# Mutating a nanobody against a DUF1652 protein

A phenylalanine juts from a helix of the DUF1652 domain-containing protein of the Stutzerimonas stutzeri group, and the starting nanobody gathers around its ring. Every structure and outcome here comes from computation, with nothing measured at the bench.

Target: MSTRIRLPEALAELRQYFLPLRLEAITTSPSTVSLTLIDPRAERATIDDIACGPTLDRSELFALIGQIEARLRLTKPDMLDWLLTHQETSTGR

Starting nanobody: QVQLQESGGGLVQPGGSLRLSCAASGGFDDSSPLSWVRQAPGEGREWVSSILPLSGRTFYADSVKGRFTIARDNVKNTLYLLMDSLKSDDTAVYYCAKVWVNSRGRFSFHWGQGTQVTVSS

Structure prediction before any mutation:
């Protein structure tokens, strides 16, 4: 069973996951995107040169989320901390 | 180099329970979600569940929601899959997987050897 989703649907899932941060995505080449996260204080974090094909499976989507969070920890740790305290939690937490 | 070793599979009757374990010899890192995937005979691999490293949030395929639970023990460096209410359709080899974006921006995959789960009366 393939669980692959198209890139536009994957970006929509990323936007939902990172709420209440605003996520903007820009295709920078046929195979790369640039993501910008914006918090309510208008602080911005841009993550460039993310390789994305036209589809992703669920494991790849979650790996992308992990990379974004790890980069935020390094470059904008206050934004990450704000996210983790304001994000809707899953039932398994 | 992280090595992943799955265990806990076996033969079980429908309605039964199993707990799968995945030991990570190099430990878990903060940036790589951990996942369970499964492969039934003649089928492609199917994503089952994931847990995110920083938030601890868990996600499940619709086919297993309410029956399976993913959990992570950072002291023992072990990932678990608790399986309840097993059905014949759950028969598969179950793999622990680490998937990450490498330094060149590409997805990288690492899988264990797998553990067989067989649900049969």

That phenylalanine is F62. Names in this form always mean target residues, while binder residues go by position, numbered sequentially along the chain. Each step mutates the parent, the best design so far.

## S to W at position 55, F to G at 107

Serine 55 in CDR2 grazes Y17, L84 and Q87, while phenylalanine 107 in CDR3 rests against L56, E60 and A63. With only these mutations, would binding stay the same?

No, it is predicted to fall sharply. No reliable pose emerges, so contacts cannot say whether added bulk or a lost ring is responsible.

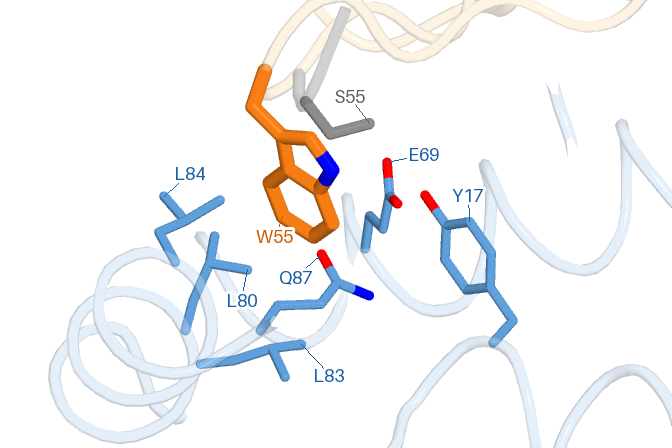
S to W at position 55, with the old side chain gray, the new one orange, and target residues including Y17, L84 and Q87 blue. These views use one predicted model apiece and draw its polar contacts as dashes; the description keeps to bonds found in a majority of the models.

## V to L at position 99, F to Y at 107

Valine 99 in CDR3 touches S59 and shares A63 with phenylalanine 107. Would enlarging both hurt binding?

Yes, it's predicted to hurt badly. The complex has no dependable pose, leaving crowding near A63 as only a guess.

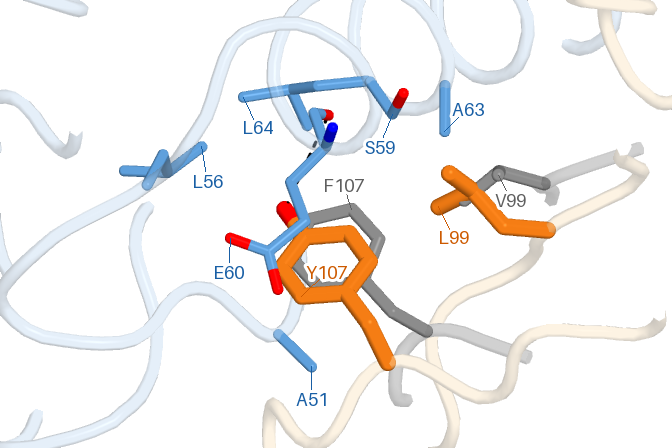
V to L at position 99 and F to Y at 107, near S59, E60 and A63.

## S to F at position 55, R to S at 57, V to T at 99

In CDR2, serine 55 brushes Y17 and arginine 57 leans on it; valine 99 meets S59 and A63. Would you keep this variant or drop it?

Drop it; predicted binding suffers. The phenylalanine reaches Y17, L83 and L84, and threonine retains valine's partners, but serine 57 hardly meets Y17. Losing arginine's long side chain may outweigh the gains.

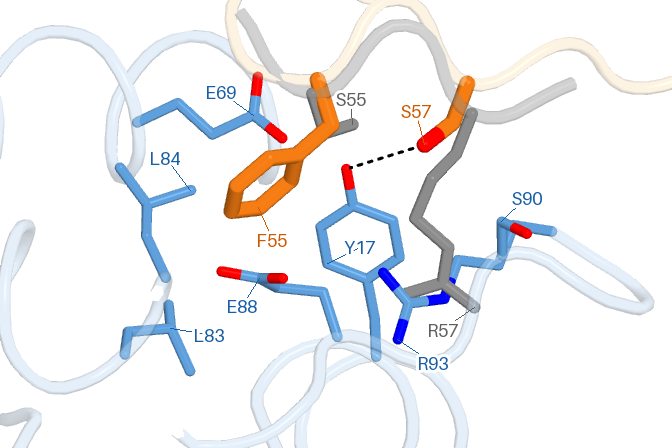
S to F at position 55 and R to S at 57, near Y17, L83 and L84.

## P to M at position 33, W to Y at 100

Proline 33 in CDR1 sits against F62 and A63, and tryptophan 100 in CDR3 skims A63. What happens when both change?

Predicted binding deteriorates. Methionine adds S59 as valine 99 loses it, and the tyrosine finds no lasting partner. The longer side chain at 33 may displace its neighbor.

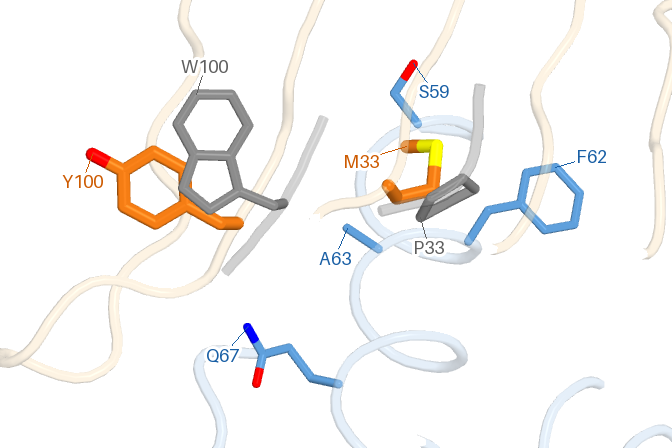
P to M at position 33 and W to Y at 100, near S59, F62 and A63.

## S to A at position 35, R to N at 57, F to N at 107

Serine 35 in CDR1 grazes S59, arginine 57 meets Y17, and phenylalanine 107 covers L56, E60 and A63. Would these mutations disrupt binding?

Yes, modelled binding weakens. Alanine still grazes S59, and asparagine 57 hydrogen-bonds to Y17 and Q87, but asparagine 107 retains only E60. Lost hydrophobic contact plausibly costs more than the new bonds repay.

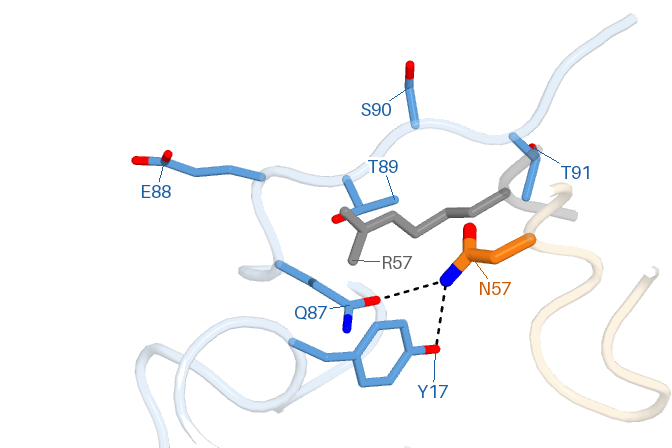
R to N at position 57, near Y17, Q87 and T89.

## S to V at position 32, F to Y at 109

Serine 32 in CDR1 has no steady partner, while phenylalanine 109 in CDR3 lies against E60. Is this pair likely to make the binder stickier?

Yes, it is predicted to be stickier, and it becomes the parent. Tyrosine keeps the ring contact and adds a hydrogen bond to E60. Valine stays unengaged, though proline 33 gains G66. Either mutation could be helping.

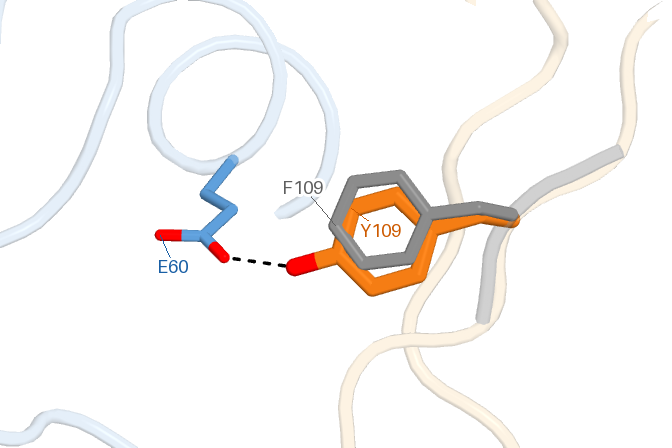
F to Y at position 109, beside E60.

## V to I at position 99, R to G at 106

Valine 99 now touches S59, E60 and A63, while arginine 106 in CDR3 makes no lasting contact. If these were the only differences, would binding hold level?

No, it is expected to decrease. Isoleucine retains only S59, glycine stays unengaged, and the binder's lysine 65 ends up near R93. Thinner packing and repulsion between those positive charges may both contribute.

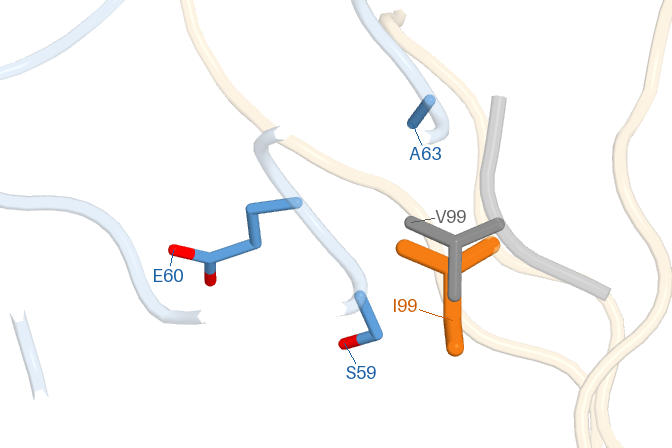
V to I at position 99, near S59, E60 and A63.

## V to D at position 32, R to S at 106, Y to F at 109

Of the old residues, only tyrosine 109 steadily engages the target, hydrogen-bonding to E60. Would these swaps hurt?

Yes, they're predicted to hurt. Phenylalanine touches E60 without the bond, serine brushes A51, and aspartate finds no partner. The missing bond or the new charge might be responsible.

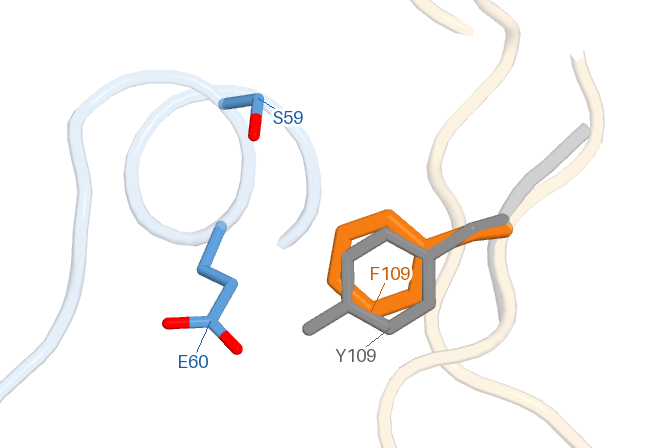
Y to F at position 109, near S59 and E60.

## P to A at position 33, V to I at 99

Proline 33 rests on F62 and G66, and valine 99 on S59, E60 and A63. Is this variant one to keep or drop?

Keep it; predicted binding improves, making it the parent. Both new residues settle on A63, and valine 32 now reaches A63, G66 and Q67, although tyrosine 109 loses its hydrogen bond. Since the same isoleucine appears in an earlier losing pair, removing the rigid proline may be what lets CDR1 settle.

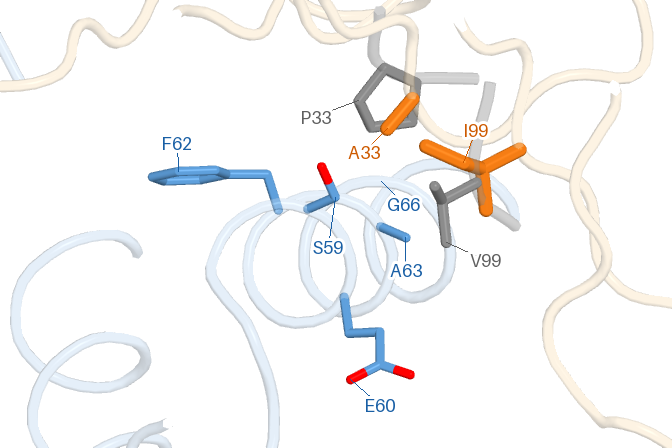
P to A at position 33 and V to I at 99, near F62, A63 and G66.

## L to Y at position 52, S to R at 55

Leucine 52 in CDR2 nestles among Y17, F62 and I65, and serine 55 now hydrogen-bonds to Y17 and E69. What happens when both grow?

Computed binding deteriorates severely. Arginine forms a salt bridge with E69 and hydrogen bonds to Y17 and Q87, but tyrosine retains only I65, and valine 32 loses its contacts. The larger residues may wedge the surfaces apart.

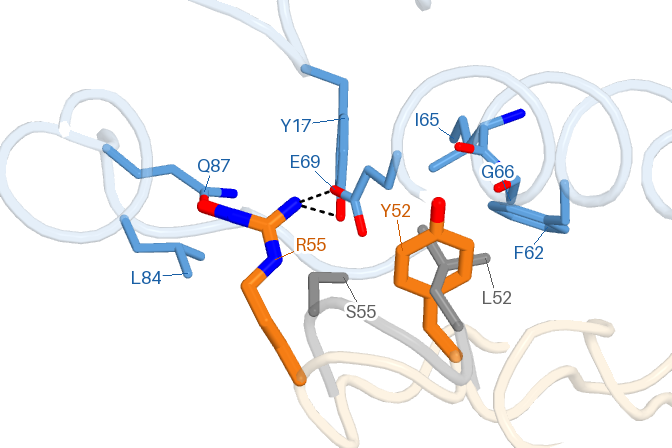
L to Y at position 52 and S to R at 55, near Y17, F62, I65 and E69.

## S to Q at position 35, Y to E at 109

Serine 35 hydrogen-bonds to S59, while tyrosine 109 skims D57, S59 and E60. Would replacing them disrupt binding?

Yes, binding is predicted to weaken. Glutamine bonds to both the side chain and backbone of S59, but glutamate finds no partner and valine 32 disengages. The acidic D57 and E60 probably repel another negative charge.

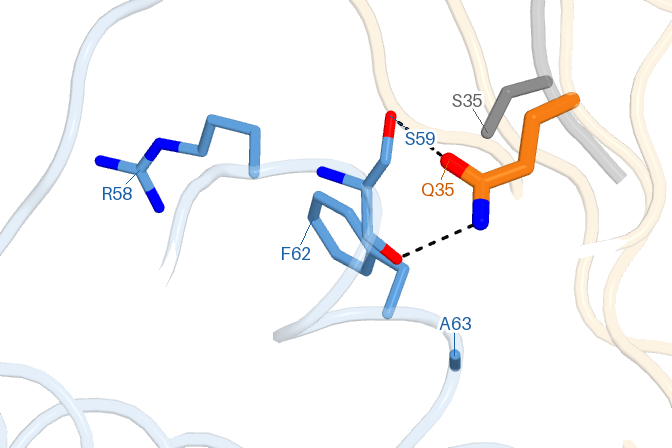
S to Q at position 35, near R58, S59 and F62.

## L to N at position 54, G to D at 105

Leucine 54 in CDR2 lies across E69, A70 and R73, and glycine 105 in CDR3 brushes A51. Are polar replacements likely to be stickier?

No, the prediction is less sticky. Asparagine hydrogen-bonds to R73 but gives up E69 and A70, aspartate has no steady contact, and valine 32 lets go. Despite its charges, this patch may prefer leucine's nonpolar surface.

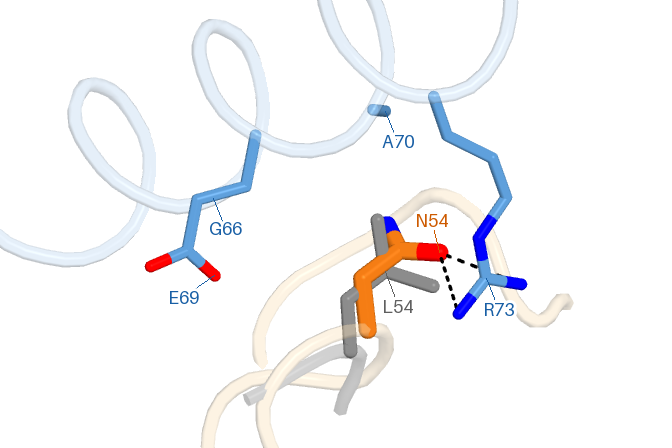
L to N at position 54, near E69, A70 and R73.

## L to F at position 52, V to Y at 101

Leucine 52 contacts Y17, F62 and I65, while valine 101 in CDR3 meets Q67. With aromatic rings at both, would binding remain the same?

No, it is predicted to drop steeply, with no trustworthy pose to inspect. A ring may fit poorly at 52, though position 101 could share the blame.

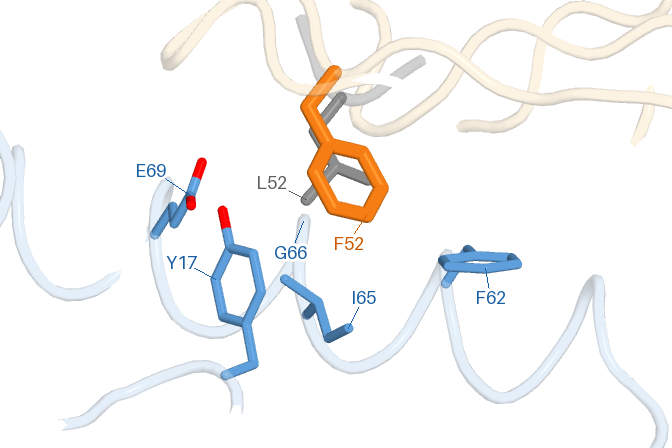
L to F at position 52, near Y17, F62 and I65.

## A to G at position 33, R to G at 106, Y to F at 109

Alanine 33 sits on A63, arginine 106 grazes A51, and tyrosine 109 skims D57, S59 and E60. Would trimming all three hurt?

No, it is actually predicted to help, and this becomes the parent. Phenylalanine settles against S59 and E60, while the glycines only brush A63 and A51. With its hydrogen bond already gone, tyrosine's hydroxyl may be dispensable, though the glycines could also help by loosening the loops.

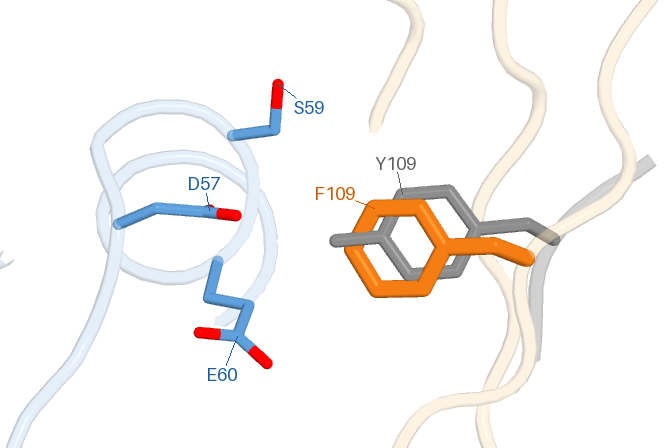
Y to F at position 109, near D57, S59 and E60.

## T to S at position 58, G to V at 105, F to N at 109

Threonine 58 in CDR2 has no steady partner, glycine 105 grazes A51, and phenylalanine 109 covers S59 and E60. Would you keep these mutations?

Drop them; modelled binding suffers. Asparagine hardly reaches E60, the other replacements make no lasting contact, and valine 32 disengages, although aspartate 30 gains a salt bridge with R73. The missing ring is a plausible cause.

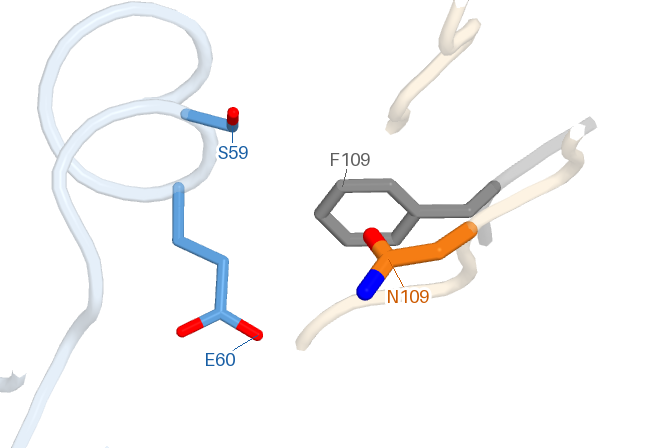
F to N at position 109, near S59 and E60.

## R to N at position 57, F to W at 59, F to N at 109

Arginine 57 leans on Y17 and hydrogen-bonds to Q87 and the L84 backbone. Phenylalanine 59 in CDR2 spans Y17 and F62, and phenylalanine 109 covers S59 and E60. What happens when all three change?

Predicted binding deteriorates greatly. Tryptophan adds I65, but asparagine 57 trades the L84 bond for one to Y17, and asparagine 109 loses touch. Losses at opposite edges of the site may compound.

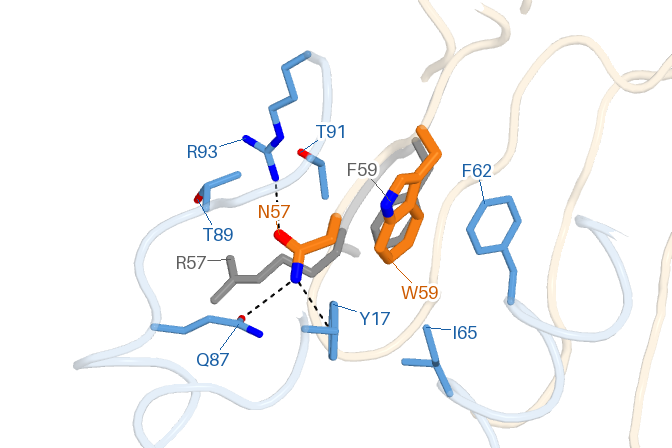
R to N at position 57 and F to W at 59, near Y17, F62, I65 and Q87.

## V to Q at position 32, L to Y at 52

Valine 32 lies along A63, G66 and Q67, and leucine 52 among Y17, F62 and I65. Are larger, more polar residues likely to be stickier?

No, the binder is predicted to be far less sticky. No reliable pose explains it, but every variant with a ring at 52 fares very poorly, suggesting limited room.

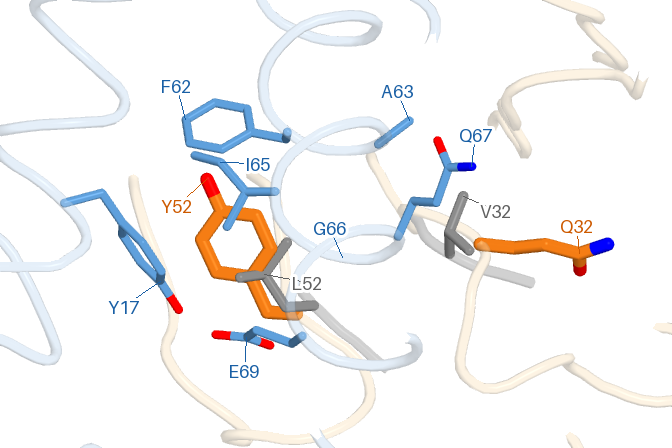
V to Q at position 32 and L to Y at 52, near Y17, F62, I65 and Q67.

## The resulting design

The best design comes from step 14 and is predicted to bind far better than the start, with a confidently modelled interface. It carries S to V at position 32, P to G at 33, V to I at 99 and R to G at 106; position 109 is back to phenylalanine.

Final nanobody: QVQLQESGGGLVQPGGSLRLSCAASGGFDDSVGLSWVRQAPGEGREWVSSILPLSGRTFYADSVKGRFTIARDNVKNTLYLLMDSLKSDDTAVYYCAKIWVNSRGGFSFHWGQGTQVTVSS

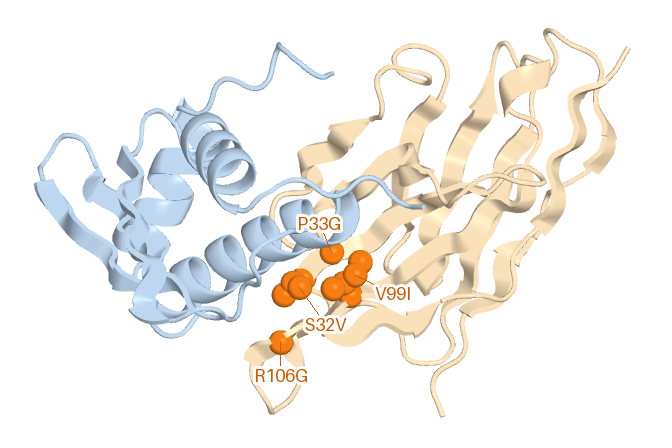
The final complex, with the target pale blue, the binder pale orange, and side chains that differ from the start as orange spheres.

## What this target wants

Because the mutations come in groups, each preference is an inference. The predictions favor a hydrophobic core around F62: framework tryptophan 47, leucine 52 and phenylalanine 59, the latter two also meeting Y17. Along the same helix they favor leucine 54 near A70, valines 32 and 101 by Q67, a small residue at 33 paired with isoleucine 99 over A63, and phenylalanine 107 with an aromatic ring at 109 by E60. Serines 35 and 55 and arginine 57 supply hydrogen bonds to S59, E69 and Q87, respectively.

The predictions disfavor rings at 52, bulk at 33 or 55, replacing phenylalanine 107, and asparagine or glutamate at 109. Above all, they favor preserving nonpolar packing, since variants that trade it for new hydrogen bonds repeatedly fall behind their parent.